# Interface mutations in a minibinder against G10 protein

Target, G10 protein from Pentapetalae (possibly a single domain): MPKVKTNRVKYPEGWELIEPTLRELQAKMREAENDPHDGKRKCETLWPIFKIAHQKSRYIFDLYHRRKEISKELYEFCLDQGYADRNLIAKWKKPGYERLCCLRCMQPRDHNFATTCVCRVPKQLREEKVIECVHCGCKGCASGD

Starting binder, 78 residues: PIDYDDMDEEEIDEVIKGMSPDEKRAEMERLEREMESLMDQALALKEQGGGNSKEIVRLLWQYMMLLFVYNKLRLALQ

Backbone model:
């Protein structure tokens, strides 16, 4: 994209490398927002929206903090434009939380497995090798180690 | 009503420790109503059409934080 002479529409270097992924996720968000309720429970119609927001935020967070593949300028642009959620990222930045993948992983343990997110189970203890959390789309934080 | 938004987990645990079983049950009922209200608000925004996903996400995030307190209360009553 050519440089635009406004405070809000200047595309930092590297935008073209991440834009296709963000565009795809935003299209899925529009699908989720427009998906009919159609007899579903409230959680079934609303959690896909949360999941996609989490996926967008995790993508940007990992690119900057873990993979170091985007500049600080591009990262801050994504936060400022709303491509990543500041509240989710703030949680991942706290010491002790960097391995927790979502707010559901923060829920206290109980004697019932229904409240324990599968993404917390260490890989070596899971029967399934590949997982995706139904609440956030993460591939597993393994924080139960 | 108790405002948990600025509390860390230790502060929440201390507040719960100070509650009687009846107070815990009453607080759980209050949280259930607030969580239901948050879900209703998120659904209403979705029904308005696209462009509301950020606010929907914020409401669902708040719901999850209240669920955290609710589950602590439930476990404390076991």
């Amino acid at each position: 994209m050519p440089k635009v002479k406004t405070n809000r529409v200047k595309y930092p270097e590297g935008w073209e490398l991440i834009e296709p992924t963000l565009r795809e996720l935003q299209a899925k968000m529009r699908e989720a927002e427009n998906d009919p309720h159609d007899g579903k429970r409230k959680c079934e119609t609303l959690w896909p929206i949360f999941k996609i927001a989490h996926q967008k935020s995790r993508y940007i967070f990992d690119l900057y903090h873990r993979r170091k593949e985007i500049s600080k300028e591009l990262y801050e642009f994504c936060l400022d434009q709303g491509y990543a959620d500041r509240n989710l990222i703030a949680k991942w930045k706290k010491p002790g939380y960097e391995r927790l993948c979502c707010l559901r992983c923060m829920q206290p343990r109980d004697h019932n497995f229904a409240t324990t997110c599968v993404c917390r189970v260490p890989k070596q203890l899971r029967e399934e090798k590949v997982i995706e959390c139904v609440h956030c789309g993460c591939k597993g934080c393994a924080s139960g180690d | 009503p108790i405002d948990y938004d600025d509390m860390d987990e230790e502060e929440i645990d201390e507040v719960i420790k100070g509650m009687s079983p009846d107070e815990k049950r009453a607080e759980m009922e209050r949280l259930e109503r607030e969580m239901e209200s948050l879900m209703d608000q998120a659904l209403a925004l979705k029904e308005q059409g696209g462009g509301n996903s950020k606010e929907i996400v914020r409401l669902l995030w708040q719901y999850m934080m209240l669920l955290f307190v609710y589950n602590k209360l439930r476990l404390a009553l076991q």

Binder helix 2 initially lies against the target's Lys42, Leu46 and Ile49. Helix 3 runs from the target's Glu33, across a hydrophobic surface that includes Phe50 and Leu103, to Gln107 and Pro108.

All structures and outcomes here are computed, and none is a measurement. Each variant is built on and compared with the parent, the best design so far.

## Along helices 2 and 3

Binding-wise, the K46N/L60R/F68R/L75V variant is predicted to be severely impaired. No reliable pose emerges. In the parent, binder Lys46 hydrogen-bonds to target Thr45 and the Asp35 backbone, while Leu60 covers target Leu46 and Phe50. Placing arginine on that nonpolar surface is plausibly costly, but the four mutations cannot be separated.

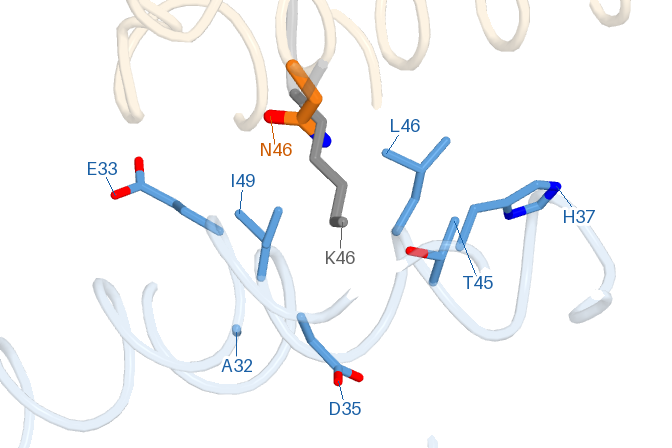
K46N, overlaid on the parent's pose near target Asp35, Thr45 and Leu46, with the old side chain gray, the new one orange and target residues blue. Dashes in these pictures mark polar contacts in a single prediction; the description keeps to bonds found in a majority of the models.

With the parent as the baseline, V57I/M64E/F68L/K72L sharply lowers predicted affinity. Ile57 loses target Phe50, and Leu68 trades target Met106 and Gln107 for Pro108, which Leu72 still touches. Glu64 hydrogen-bonds to the target's Arg104 backbone but brings a charge beside Leu103, perhaps contributing to the loss.

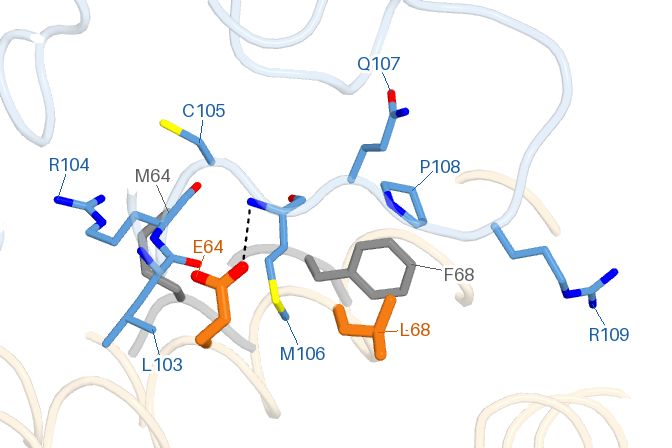
M64E and F68L beside target Leu103, Arg104, Met106 and Pro108.

Under N52R/K54Q/N71Q/L75A, predicted binding stays put. Binder positions 52 and 54 hardly reach the target. Gln71 exchanges a hydrogen bond to target Gln107 for one to the Met106 backbone, and Ala75 gives up target Pro108, suggesting that this contact matters little.

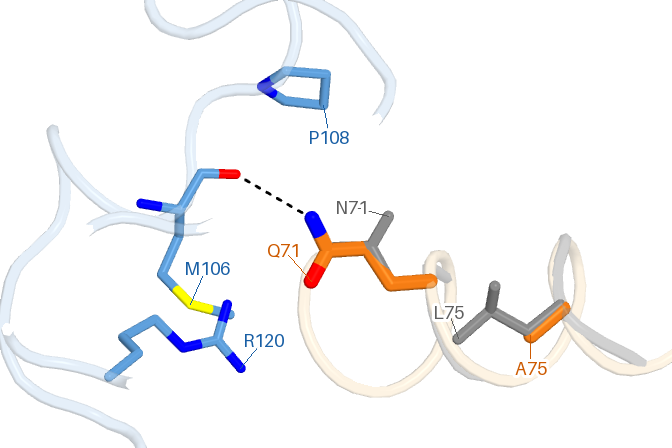
N71Q and L75A near target Met106 and Pro108, with the parent overlaid on the variant's pose.

## Position 61 and the surface around target Leu88

Once W61L is introduced, the modelled interaction strengthens, and this variant becomes the parent. Trp61, in helix 3, lay against target Leu88, Lys91 and Leu103. Leucine keeps the first two and replaces Leu103 with Phe50 and Asn87.

The binder's N-terminal region also engages: Asp5 forms a salt bridge with target Lys91, the Asp6 backbone hydrogen-bonds to target Lys94, and Glu9 pairs backbone to backbone with target Pro95. Removing the bulky indole probably lets the binder settle differently, bringing these distant residues within reach.

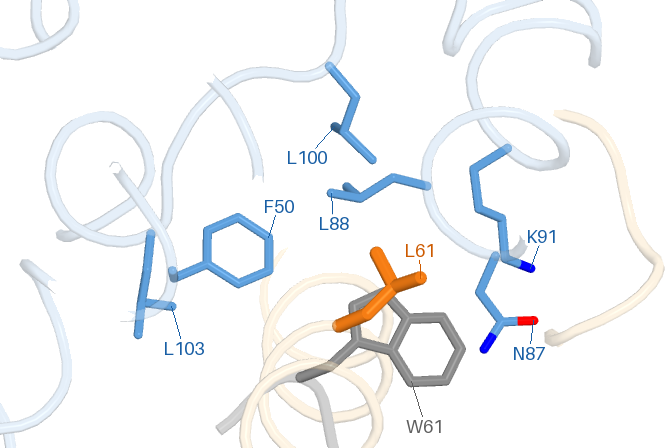
W61L among target Phe50, Asn87, Leu88, Lys91 and Leu103.

## The flanks and the N-terminal region

The L43V variant seems, in the model, to bind about as strongly as the parent. Valine at this helix 2 position retains target Lys42 and adds Leu46, so either aliphatic side chain appears adequate.

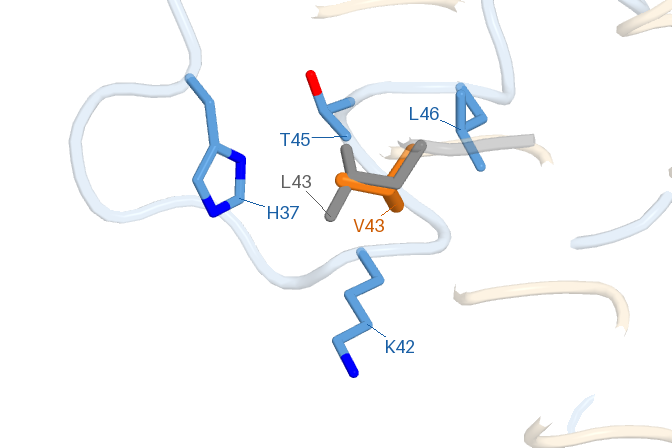
L43V beside target Lys42 and Leu46.

What R74Q produces is essentially unaltered predicted binding. Arg74, late in helix 3, has no persistent target contact, and glutamine only grazes target Pro108, consistent with the charge being dispensable.

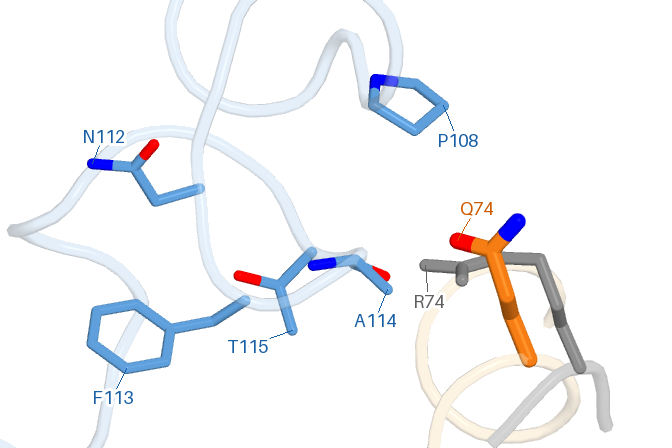
R74Q near target Pro108.

Binding-wise, the D5M/N52R/F68I/R74S variant is expected to be unchanged. Met5 keeps a backbone hydrogen bond to target Lys91 but cannot form the salt bridge. Ile68 retains target Met106 and swaps Tyr97 for Arg120, while positions 52 and 74 remain peripheral. Binder Glu9 also loses its bond to target Pro95, so gains and losses may cancel.

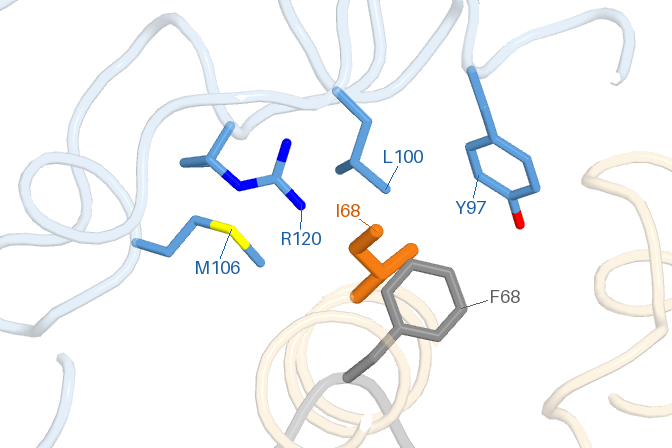
F68I among target Tyr97, Met106 and Arg120.

Relative to the parent, M7W/I12D/G51V/Y63T greatly lowers computed affinity. Trp7 lacks the backbone hydrogen bond that Met7 made to target Tyr97, and Asp12 loses a faint contact with the same residue. Thr63 touches target Met106 instead of Leu103, and Val51 stays marginal. Binder Asp5 and Asp6 release target Lys91 and Lys94, so a loosened N-terminal region is a likely cause.

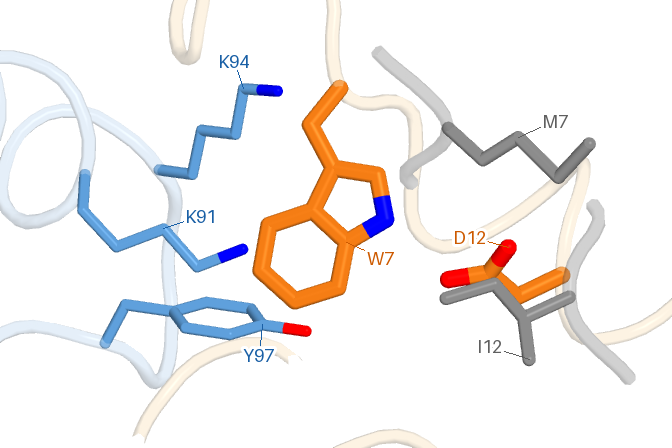
M7W and I12D near target Lys91, Lys94 and Tyr97.

With E9H/S53N/Y63F/M65F, predicted binding goes down steeply. The model cannot place this variant with confidence. In the parent, Glu9 bonds to the target's Pro95 backbone, Ser53 hydrogen-bonds to target Glu33, Tyr63 rests on target Leu103, and Met65 meets target Lys91 and Tyr97. Which mutation does the damage is unresolved.

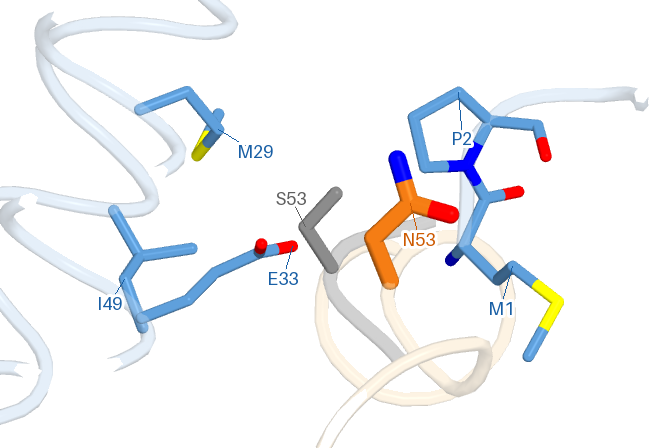
S53N, overlaid on the parent's pose beside target Met29 and Glu33.

Once E47D is introduced, the modelled interaction persists largely unaltered. Glu47, in helix 2, only brushes target His37, so shortening it removes little.

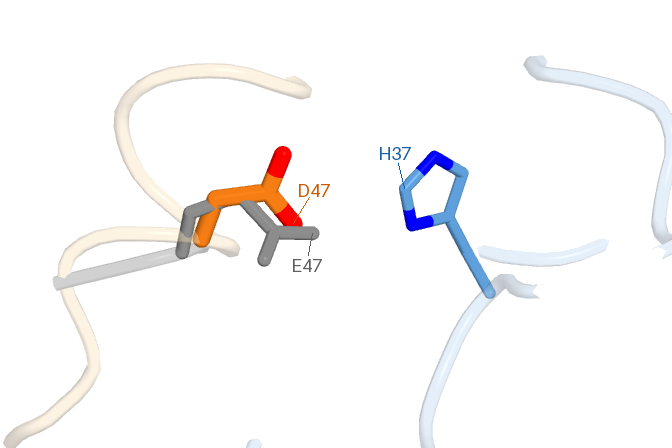
E47D near target His37.

## Helix 3 and the surface around target Phe50

The I12Y/E47D/R58K/M64A variant is predicted to bind less strongly than the parent. Met64 spans target Phe50, Leu100, Cys102, Leu103 and Met106, whereas alanine reaches only Met106. Tyr12 gains a hydrogen bond and packing with target Tyr97, and positions 47 and 58 contribute little before or after. Underfilling at position 64 is the likeliest explanation, though it is not tested alone.

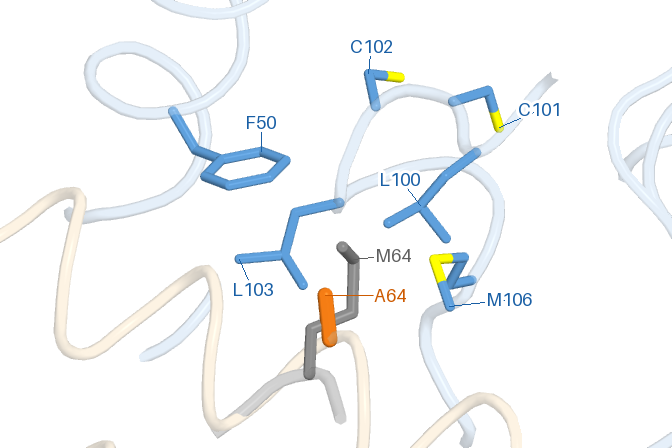
M64A facing target Phe50, Leu100, Leu103 and Met106.

V57Y produces much weaker predicted binding. Tyrosine keeps valine's contacts with target Phe50 and Ala53 and adds Asp85. However, binder Leu61 loses target Phe50 and Asn87, and binder Met39 loses target Leu46. The large ring probably wedges neighbouring side chains away from the target.

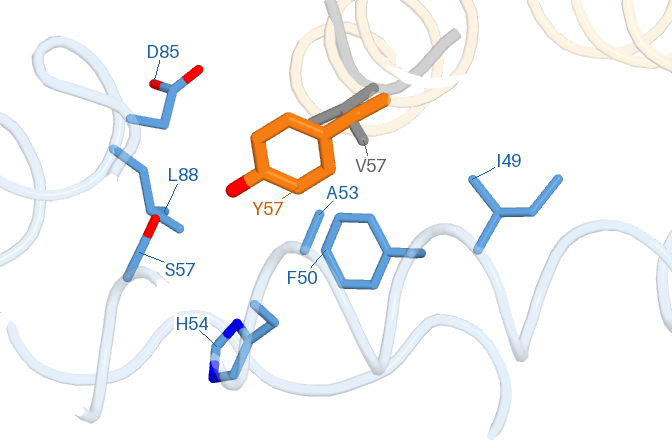
V57Y beside target Phe50, Ala53 and Asp85.

Binding-wise, the I12V/M64V/L67H/F68I variant is predicted to be improved, and it becomes the parent with all four mutations. Val64 holds target Phe50, Leu100 and Met106 with a more compact side chain than methionine. Ile68 keeps target Tyr97 and exchanges Met106 for Leu100 and Arg120. His67 retains target Met106 but not Gln107, and position 12 remains marginal.

Elsewhere, binder Leu75 gains target Pro122 and Leu125, and Glu9 gains target Tyr97, although Met7 loses its bond to that residue. Smaller hydrophobic side chains may seat helix 3 better, but no single mutation can be credited, and F68I also appeared in an earlier neutral variant.

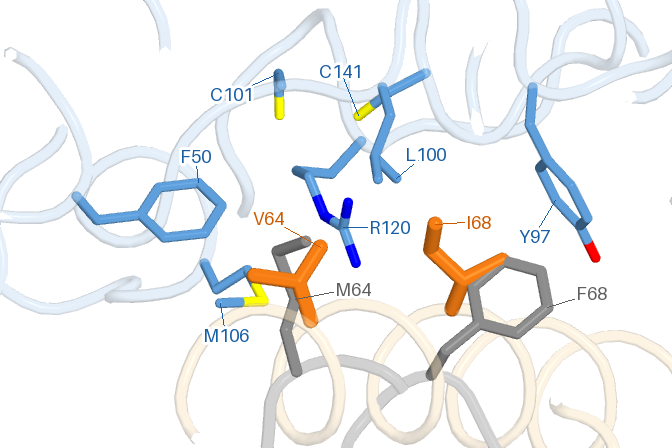
M64V and F68I against target Phe50, Tyr97, Leu100, Met106 and Arg120.

With the new parent as the baseline, L61Y lowers predicted affinity. Tyrosine keeps target Asn87, Leu88 and Lys91 but loses Phe50, and binder Leu75 leaves target Pro122. New contacts from binder Glu9, Asn71 and Arg74 do not compensate. Like tryptophan, tyrosine misses Phe50, suggesting that aromatic rings fit here less well than leucine.

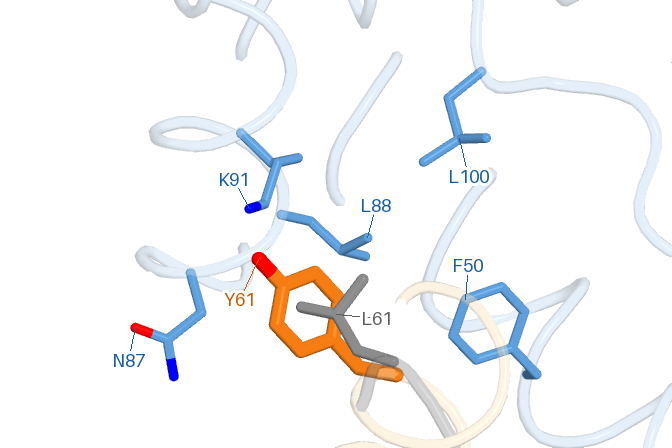
L61Y among target Phe50, Asn87, Leu88 and Lys91.

Under D5Q/L60F/L61V/I68T, computed binding falls substantially. Gln5 loses target Lys91, Phe60 retains only target Phe50, Val61 retains only target Asn87, and Thr68 makes no lasting contact. Binder Asp8 and Glu9 also leave target Pro95. The hydrophobic core and N-terminal contacts erode together, so the loss may be shared among the mutations.

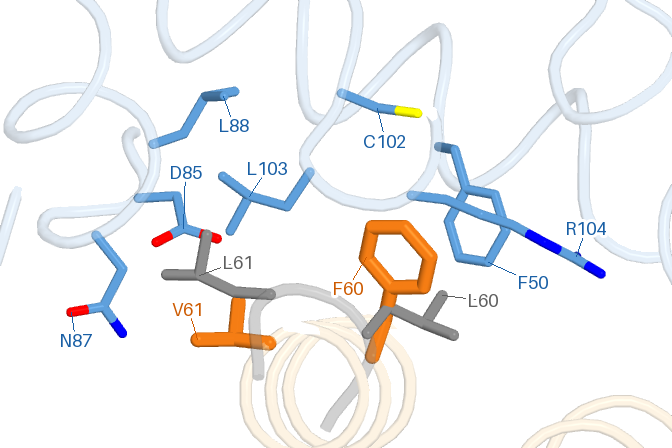
L61V and L60F near target Phe50, Asn87, Leu88 and Leu103.

Once L60F is introduced alone, the modelled interaction weakens. Phenylalanine keeps target Leu46 and Phe50 but trades Leu103 for Trp47. Binder Met39 loses target Leu46 and Val64 loses target Phe50, suggesting that the ring disturbs the surrounding packing despite being hydrophobic.

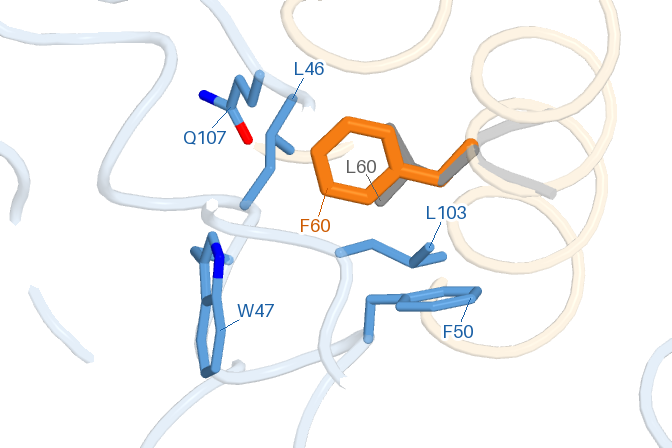
L60F among target Leu46, Trp47, Phe50 and Leu103.

## The resulting complex

The best design carries I12V, W61L, M64V, L67H and F68I. It is predicted to bind far better than the starting binder, with a confidently modelled interface.

Final binder: PIDYDDMDEEEVDEVIKGMSPDEKRAEMERLEREMESLMDQALALKEQGGGNSKEIVRLLLQYVMLHIVYNKLRLALQ

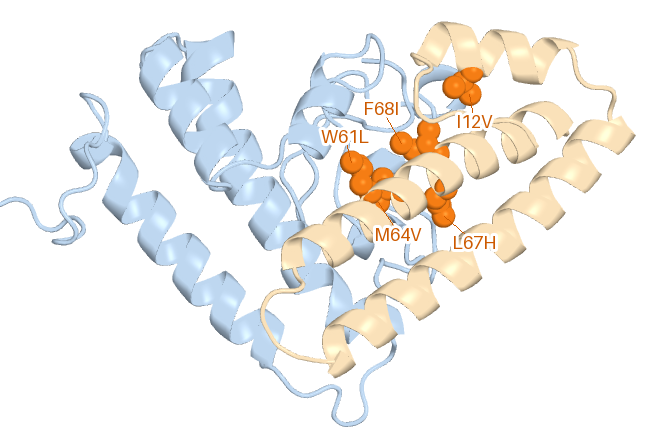
The whole final complex, with the target pale blue, the binder pale orange and side chains that differ from the start as orange spheres.

## What the target wants

The predictions favor a closely fitted aliphatic face on binder helix 3, with Val57, Leu60, Leu61 and Val64 surrounding target Phe50. Aromatic residues fare worse at 57, 60 and 61, even where they add contacts. Hydrophobic Met65 and Ile68 extend this face toward target Tyr97 and Leu100. Evidence from combined mutations also argues against charge at 60 or 64, alanine at 64, and arginine or threonine at 68.

Around this core, the favored design keeps polar contacts from binder Asp40 to target Lys42, Lys46 to the target's Asp35 backbone, and Ser53 to target Glu33, none tested individually. Its N-terminal residues 5 to 9 hold target Lys91, Lys94 and Pro95, largely through backbone hydrogen bonds. Binder positions 43, 47, 52 and 74 appear tolerant of the substitutions tried. Overall, the predictions favor moderate-sized hydrophobic side chains at the centre, leaving room for both ends of the binder to reach the target.